Nanobody variants against adenylyl-sulfate kinase

The target was adenylyl-sulfate kinase from the Terrabacteria group: MSNGLTVWFTGLPSSGKTTIAHALEKRLLDAGLRVEVLDGDVVRTHLTKGLGFSKEDRDENIRRIGFVADLLSRNGVIVICSAISPYRAIRDEVRELHDGRFLEVYVSTPVDVCAKRDVKGLYAKQKAGEMNGLTGVDDPYEPPLTPEVVVPTHEQTLDESVETVWRALHS

The starting binder, a nanobody numbered sequentially along its chain: EVQLVESGGGLVQPGRSLTLSCAASGFTLPIGLNGWYRQAPGKQRELVAAINGGVTDYADSVKGRFTISRDNAKNSIYLQMNSLRPEDTALYYCAALDFKENVLYWGQGTQVTVSS

Backbone model:
Amino acid sequence: MSNGLTVWFTGLPSSGKTTIAHALEKRLLDAGLRVEVLDGDVVRTHLTKGLGFSKEDRDENIRRIGFVADLLSRNGVIVICSAISPYRAIRDEVRELHDGRFLEVYVSTPVDVCAKRDVKGLYAKQKAGEMNGLTGVDDPYEPPLTPEVVVPTHEQTLDESVETVWRALHS
Amino acid sequence: EVQLVESGGGLVQPGRSLTLSCAASGFTLPIGLNGWYRQAPGKQRELVAAINGGVTDYADSVKGRFTISRDNAKNSIYLQMNSLRPEDTALYYCAALDFKENVLYWGQGTQVTVSS
């Protein structure tokens, strides 16, 4: 029976984590593995019920995702989570819950590169004063201290980034 | 080109009603948490109403008078404001939280003034 694992992506907005996560999902499915991605709209609808805008509620959202990922991974599923999850303490809480079935992937793209990419126009809107609270600019982002994988997307291709995570899954 | 655009503000007499609308452009409103905030002159911004998966929540000062709703087909949220009072005078902002990206989107605001 193959063991399940949670692959937890973290990084700044526009760092490339979602793109890598989708490419990894496809490769895992093509390899015949059981895969669940916990970032779809339906999953979010169920897991965010009753939560508000506070930091405590945003942490609770991450905790709920981590709980579902733990249950799935204990049952032989490879779980992909690509939420930013900016706070280290809640990520470390989820890591401890998994008892080793946890592969933290830090997409380490620097804030200046993320701002140049600006895939959703978020950095431009923050700069123009049209929004506040952008992670890594106005609000803190806390990089992981001991990630299993570091992916510097500004220094490599998508295929190279996916291969880096793939190798870590099989080590 | 991602933006929230509020409309429907204006000058109204006490006791009257207004409907505010907020349309998302360049993105689909996140399924989940959407809301309205307001900021009166010299005050901090305060949450007025929120809706998440059909569950609503309101500030005590507006309970029973205001109703938040969401229309997915129009990619919009609404605030029905009944029995308006002078203390409801404020700049009203639409807000949407993308839990995945940890991003709080704001509109530019629409002014509501309740005065004789």
């Amino acid at each position: 029976m193959s063991n399940g694992l949670t692959v937890w992506f973290t990084g700044l907005p526009s760092s490339g984590k979602t793109t890598i996560a989708h490419a990894l999902e496809k490769r895992l499915l093509d390899a015949g593995l059981r895969v669940e991605v916990l970032d779809g709209d339906v999953v979010r609808t169920h897991l965010t019920k009753g939560l508000g805008f506070s930091k405590e509620d945003r942490d609770e959202n991450i905790r709920r995702i981590g709980f579902v990922a733990d249950l799935l991974s204990r049952n032989g599923v490879i779980v992909i989570c690509s939420a930013i999850s900016p706070y280290r303490a809640i990520r470390d809480e989820v890591r401890e819950l998994h008892d080793g079935r946890f592969l933290e992937v830090y997409v380490s793209t620097p804030v200046d590169v993320c701002a140049k990419r600006d895939v959703k126009g978020l950095y431009a809107k923050q700069k123009a004063g049209e929004m506040n609270g952008l992670t890594g600019v106005d609000d803190p982002y806390e990089p992981p201290l001991t990630p299993e994988v570091v992916v510097p997307t500004h220094e490599q291709t998508l295929d190279e980034s996916v291969e880096t995570v793939w190798r870590a899954l099989h080590s | 080109e991602v933006q929230l655009v509020e409309s429907g503000g204006g000058l109204v007499q006490p006791g009257r009603s207004l409907t505010l609308s907020c349309a998302a452009s360049g993105f689909t409103l996140p399924i989940g948490l959407n809301g309205w905030y307001r900021q009166a002159p010299g005050k901090q911004r305060e949450l007025v109403a929120a809706i998440n998966g059909g569950v609503t929540d309101y500030a005590d000062s507006v309970k029973g008078r205001f109703t938040i709703s969401r229309d997915n087909a129009k990619n919009s949220i609404y605030l029905q404001m009944n029995s308006l009072r002078p203390e409801d005078t404020a700049l009203y902002y639409c807000a949407a939280l993308d839990f995945k990206e940890n991003v709080l989107y704001w509109g530019q605001g629409t002014q509501v003034t309740v005065s004789s």

All structures and binding outcomes described here were computed, and none was measured.

In trial 1, the G53->N + K100->V + L104->I variant was compared with the starting design. Its predicted binding was better, and it became the running best. Binder K100 had formed a hydrogen bond with target T18 and a salt bridge with D39, but lay near the positive R44. Valine instead nestled against target G40, V43, R44 and A83, keeping the backbone hydrogen bond to I84, and binder D98 gained a salt bridge to target R44. Also in CDR3, I104 stayed against target F53 and added a backbone hydrogen bond with N132, while binder N53 in CDR2 made fuller contact with target K49. Relief of charge repulsion may have helped, but no single edit could be credited.

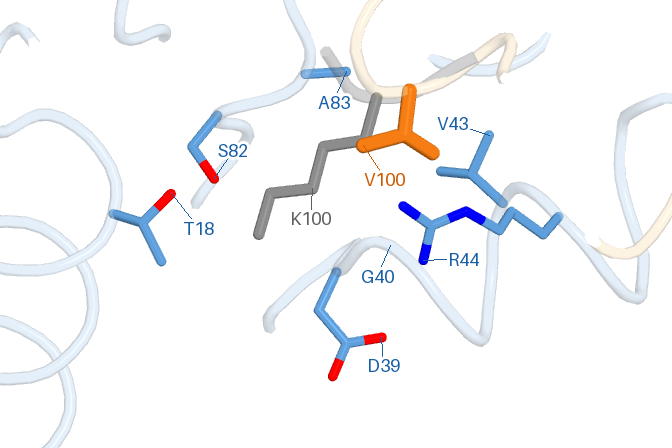
K100->V, with the old side chain in gray, the new one in orange, and target residues including T18, D39, V43 and R44 in blue. These views use one predicted model apiece and draw its polar contacts as dashes; the discussion ignores those that don't recur across predictions.

Taken together, the trial 2 edits N52->L + V103->A + I104->V appeared to disfavor predicted binding strongly, and they were dropped. In CDR2, N52 had hydrogen bonded to the backbone of target T48 and L51, which a leucine side chain cannot do. The other edits shortened side chains that had rested on target M131, L134 and F53. The variant could not be placed reliably on the target, so these possible losses were inferred from the old contacts only.

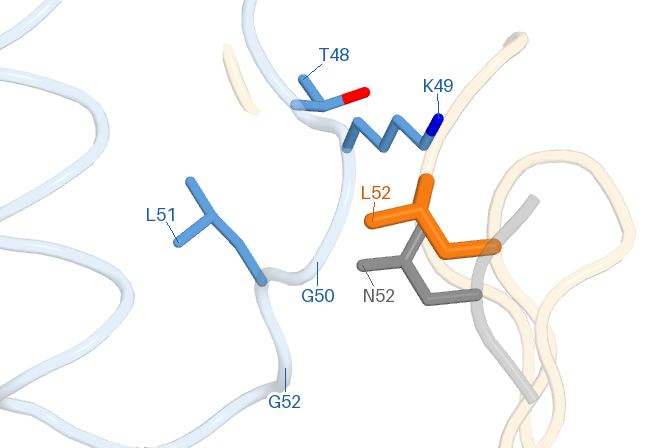
N52->L beside the target loop from T48 to G52.

Trial 3 changed the binder by N52->I + D98->R. The predicted outcome was a steep decline, and the running best stood. No dependable model of the complex emerged. Isoleucine lacked the amide with which binder N52 had held the target backbone, and arginine reversed the charge that had paired binder D98 with target R44, so either edit could have contributed.

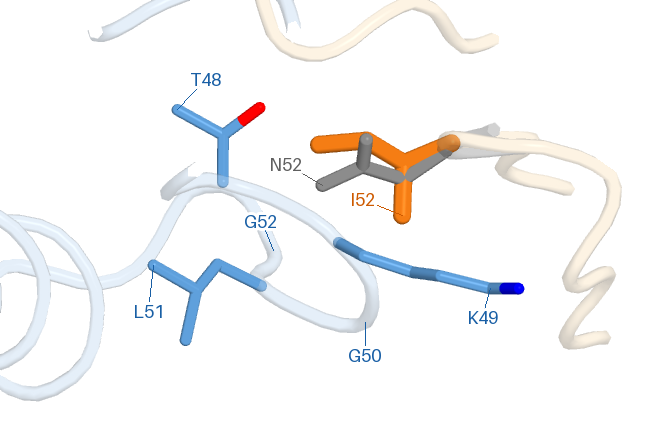
N52->I, with the variant laid onto the earlier design's pose, near target T48, K49 and L51.

The thing to know about L33->A, in trial 4, was that it greatly strengthened the predicted interaction, making this variant the running best. This CDR1 position lay against target G52 and F53 both before and after, and the only new feature was that binder E1 came near the like-charged target E130. The contacts therefore did not explain the gain. One possibility was that the small methyl group let the target loop settle with less crowding.

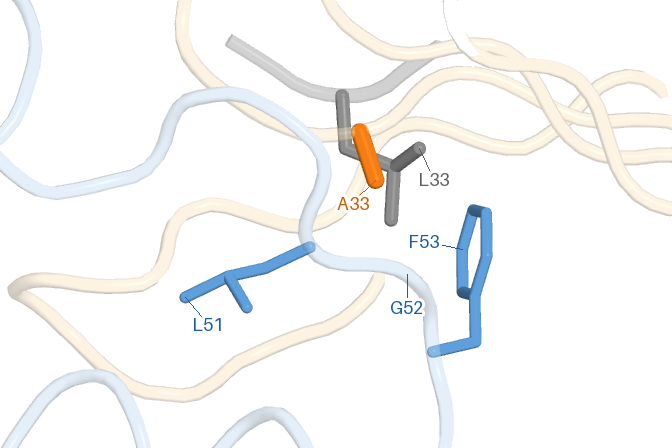
L33->A next to target L51, G52 and F53.

In trial 5, it seemed that N53->G + D57->K + V100->K left predicted affinity about where it was, and the edits were not kept. Binder D57 in CDR2 had made no lasting contact, whereas lysine there reached the backbone of target G50 and formed a salt bridge with the target's own D57. Meanwhile, binder K100 gave up much of valine's packing and sat near the positive target residues R44 and K120, and binder D98 lost its salt bridge. Binder G53 only grazed target K49. Gains and losses may have cancelled.

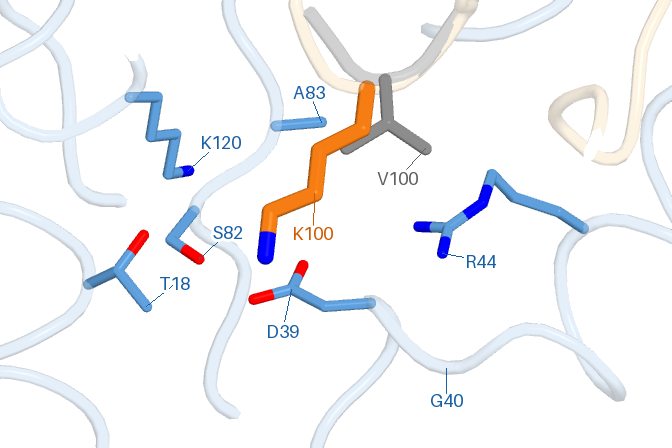
V100->K among target residues including D39, R44 and K120.

In trial 6, the F99->Y variant was weighed against the running best. Its computed binding was judged worse, and phenylalanine stayed. Both rings at this CDR3 position lay among target T48, L51, R58 and N61, and tyrosine added hydrogen bonds to the backbone of target L51 and G52. Burying a hydroxyl takes room and strips it of water, and the new bonds perhaps failed to repay that cost.

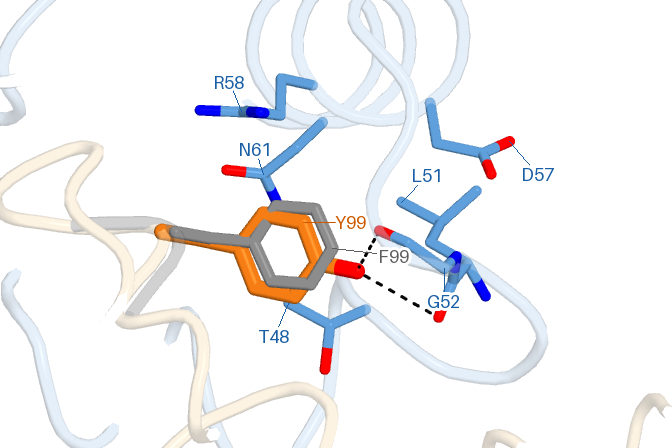
F99->Y with target T48, L51, G52, R58 and N61.

As a pair, I31->L + Y105->R in trial 7 appeared to disfavor modelled binding, and neither was retained. Binder residue 31 in CDR1 shifted its contact from target R44 to T45. In CDR3, Y105 had leaned on target K125 and M131; arginine kept the methionine contact but put a positive charge beside the lysine. That repulsion was a plausible cause, although the edit was not tested alone.

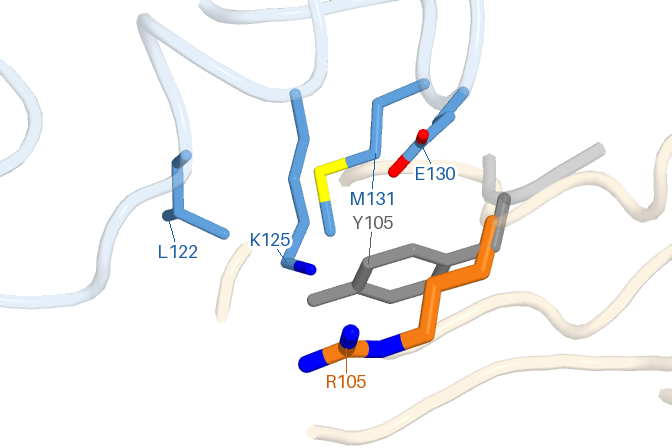
Y105->R near target L122, K125, E130 and M131.

Trial 8 brought I31->Y + E101->Y to the binder. The outcome for predicted binding was essentially no change, so the running best remained. Binder Y31 touched target R44, as isoleucine had. In CDR3, Y101 gave up glutamate's salt bridge to target K120 but lay against both K120 and L122. Ring packing may have made up for the lost charge pair.

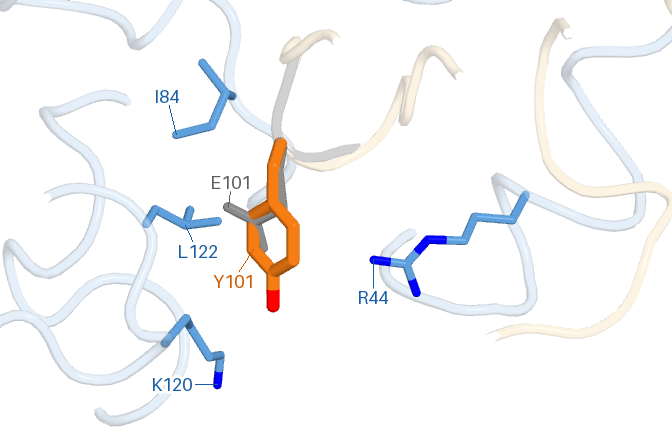
E101->Y with target R44, I84, K120 and L122.

The main point about N52->Q + N102->H + V103->E, in trial 9, was that it sharply weakened the predicted interaction and was set aside. The new contacts were unknown because the binder's placement was uncertain. Glutamine kept the amide of binder N52 but on a longer arm, perhaps too long for the same bonds to the target backbone. Histidine may have disturbed the hydrogen bond from binder N102 to target R58, and glutamate put a charge where valine had met the nonpolar target residues M131 and L134.

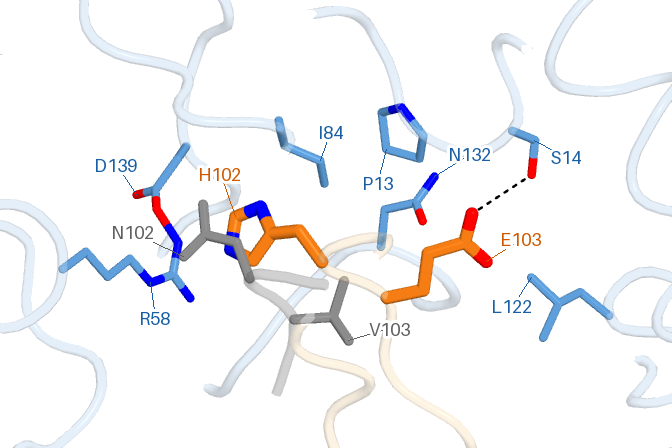
N102->H + V103->E among target residues including R58, I84, L122 and N132.

In trial 10, D98->R seemed to leave computed affinity lower, and aspartate was retained. The salt bridge to target R44 became an encounter between two positive side chains, and binder V100 lost contact with target G40 and V43. This single edit supported the value of an acid facing target R44. The decline was smaller than in trial 3, hinting that N52->I had done harm of its own there, though the running best had since changed.

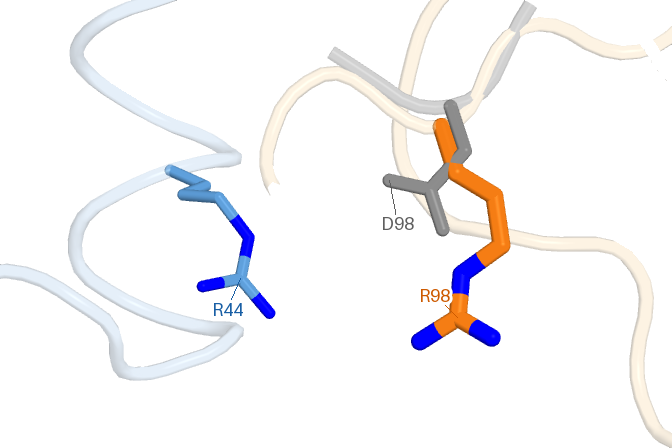
D98->R opposite target R44.

Trial 11 set the N53->S + F99->W variant against the running best. Its predicted binding was far worse, and it was discarded. Binder S53 touched target K49 just as asparagine had. Tryptophan kept phenylalanine's partners and extended to target G52 and D57, while binder N52 lost contact with target G50 and binder V100 with target A83. Together with trial 6, this suggested a pocket with little room beyond phenylalanine, although a role for the serine was not excluded.

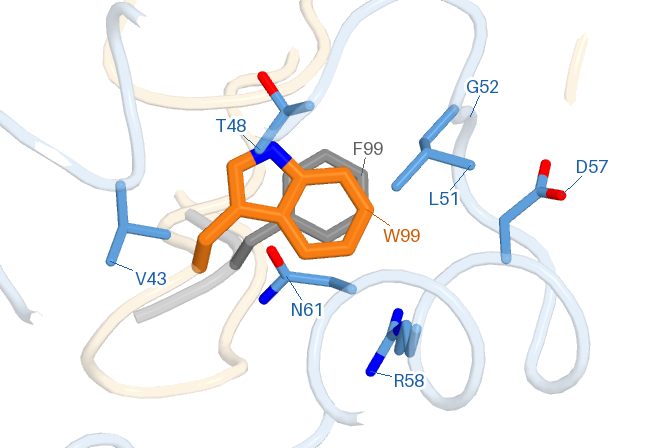
F99->W with target residues including T48, L51, D57, R58 and N61.

In combination, N52->Y + L97->E + V103->T in trial 12 appeared to disfavor predicted binding heavily, and none was carried forward. No trustworthy bound arrangement was found. In CDR3, L97 had lain against target F53 and R58, and V103 against M131 and L134, so both edits put polar groups in place of nonpolar packing. Tyrosine replaced the small amide at binder position 52 with a bulky ring. As in trials 2, 3 and 9, losing N52 coincided with losing a defined complex, but always alongside other edits.

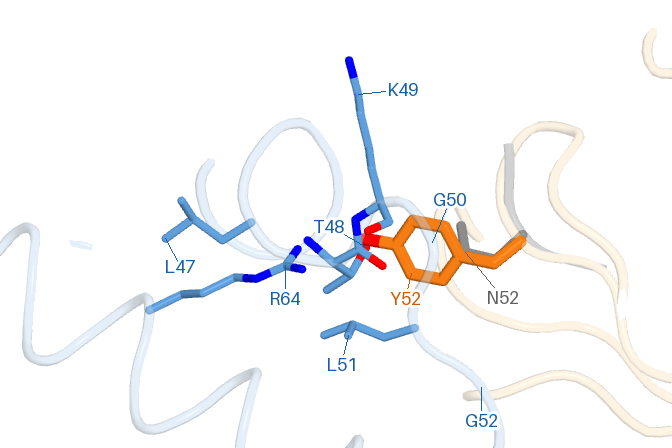
N52->Y, with the variant superimposed on the earlier design's pose, near target T48 to G52 and R64.

In trial 13, the binder received N34->S + N53->G. The predicted outcome was an improvement, and this became the running best. Binder residue 34 in CDR1 hardly reached target F53 in either form. The return to glycine loosened contact with target K49, while the neighboring binder N52 gained a backbone hydrogen bond with target G50. Glycine's flexibility may have allowed that bond, which had also appeared in trial 5, but the share of each edit remained unresolved.

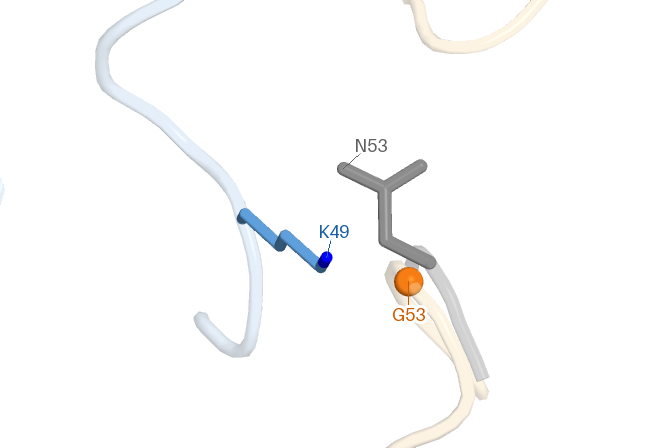
N53->G beside target K49.

What mattered about A96->V, in trial 14, was that it left the modelled interaction much as it had been, so alanine stayed. Either side chain at this CDR3 position only brushed target F53, and elsewhere binder I31 picked up a contact with target R44. The added bulk apparently found little target surface to cover.

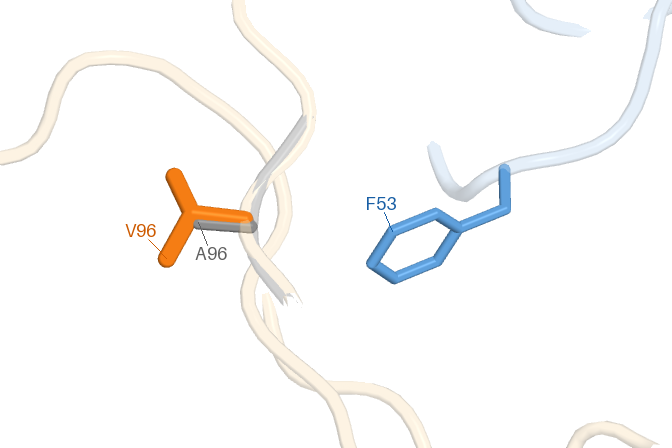
A96->V near target F53.

It seemed in trial 15 that A33->V + V100->K left predicted affinity lower, and the running best was unchanged. Binder V33 still met target G52 and F53, but binder N52 lost its backbone bond to target G50 and its packing against L51. Binder K100 formed a salt bridge with target D39, at the price of lying near R44 and K120 and giving up G40, V43 and A83. Crowding at position 33 and repulsion at position 100 were both reasonable explanations.

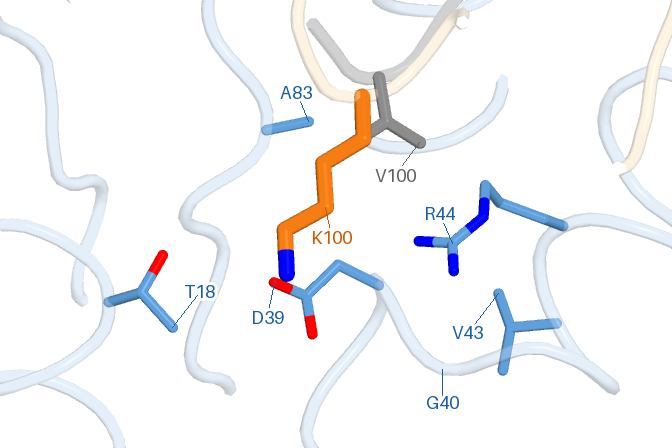
V100->K with target T18, D39, G40, V43, R44 and A83.

In trial 16, the A33->V + N102->D variant was assessed against the running best. Its computed binding was worse, and it was not adopted. Aspartate turned the hydrogen bond with target R58 into a salt bridge and moved from target I84 to P86. Binder V33 kept alanine's partners, but binder N52 lost the same contacts as in trial 15. The repetition cast suspicion on valine without clearing aspartate.

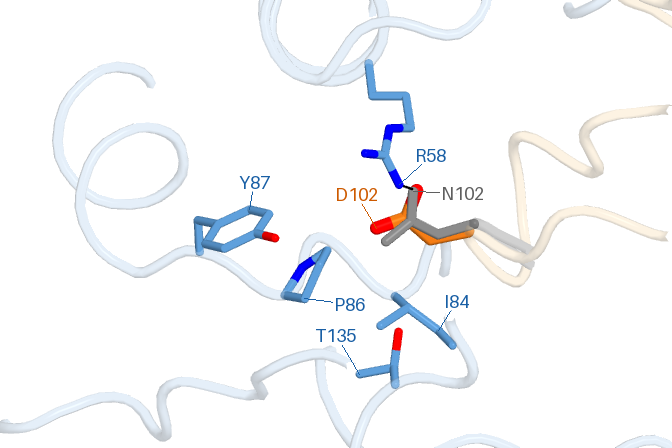
N102->D among target R58, I84, P86, Y87 and T135.

Taken on its own, G53->D in trial 17 appeared neutral for predicted binding, and glycine was kept. Aspartate rested against target K49 without a salt bridge, while binder N52 lost its backbone bond with target G50. A side-chain contact seemed to have been traded for a backbone contact of similar worth.

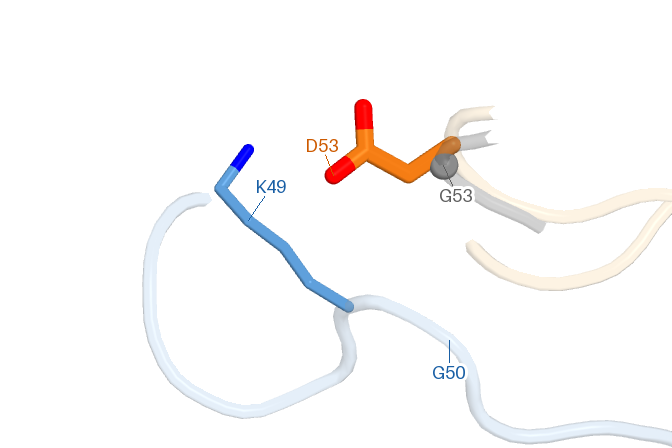
G53->D beside target K49 and G50.

The best design overall came from trial 13. It was predicted to bind far better than the start, with a confidently modelled interface, and carried L33->A + N34->S + K100->V + L104->I, position 53 having returned to glycine.

Its sequence was: EVQLVESGGGLVQPGRSLTLSCAASGFTLPIGASGWYRQAPGKQRELVAAINGGVTDYADSVKGRFTISRDNAKNSIYLQMNSLRPEDTALYYCAALDFVENVIYWGQGTQVTVSS

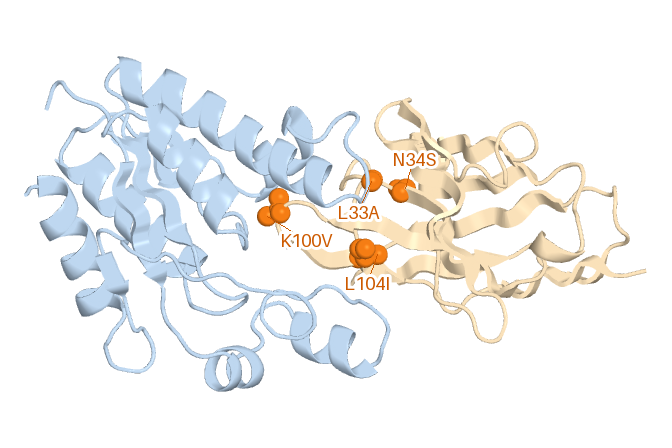
The whole final complex, with the target in pale blue, the binder in pale orange, and side chains that differ from the start as orange spheres.

The predictions favored a binder that surrounded target F53 with nonpolar and aromatic side chains, here A33, Y37, L47, A50, A95, L97 and I104. A small residue at binder position 33 gave the clearest gain from a single edit. In CDR2 they favored N52, whose short amide bonded to the backbone of target T48 and L51, while binder position 53 was more tolerant. In CDR3 they favored an acid at 98 facing target R44 and phenylalanine at 99. With less certainty, they also favored a compact nonpolar residue at 100, asparagine at 102 for target R58, and V103 and Y105 against target M131. Backbone hydrogen bonds from binder positions 100, 104 and 106 to target I84, N132 and E130 supported this stretch.

The predictions argued against enlarging binder residues 33 or 99, and against placing positive charge near target R44 or K125. Variants that replaced binder N52 fared very poorly, including those that also made 97 or 103 polar. An added hydrogen bond or salt bridge was not in itself enough to improve predicted binding.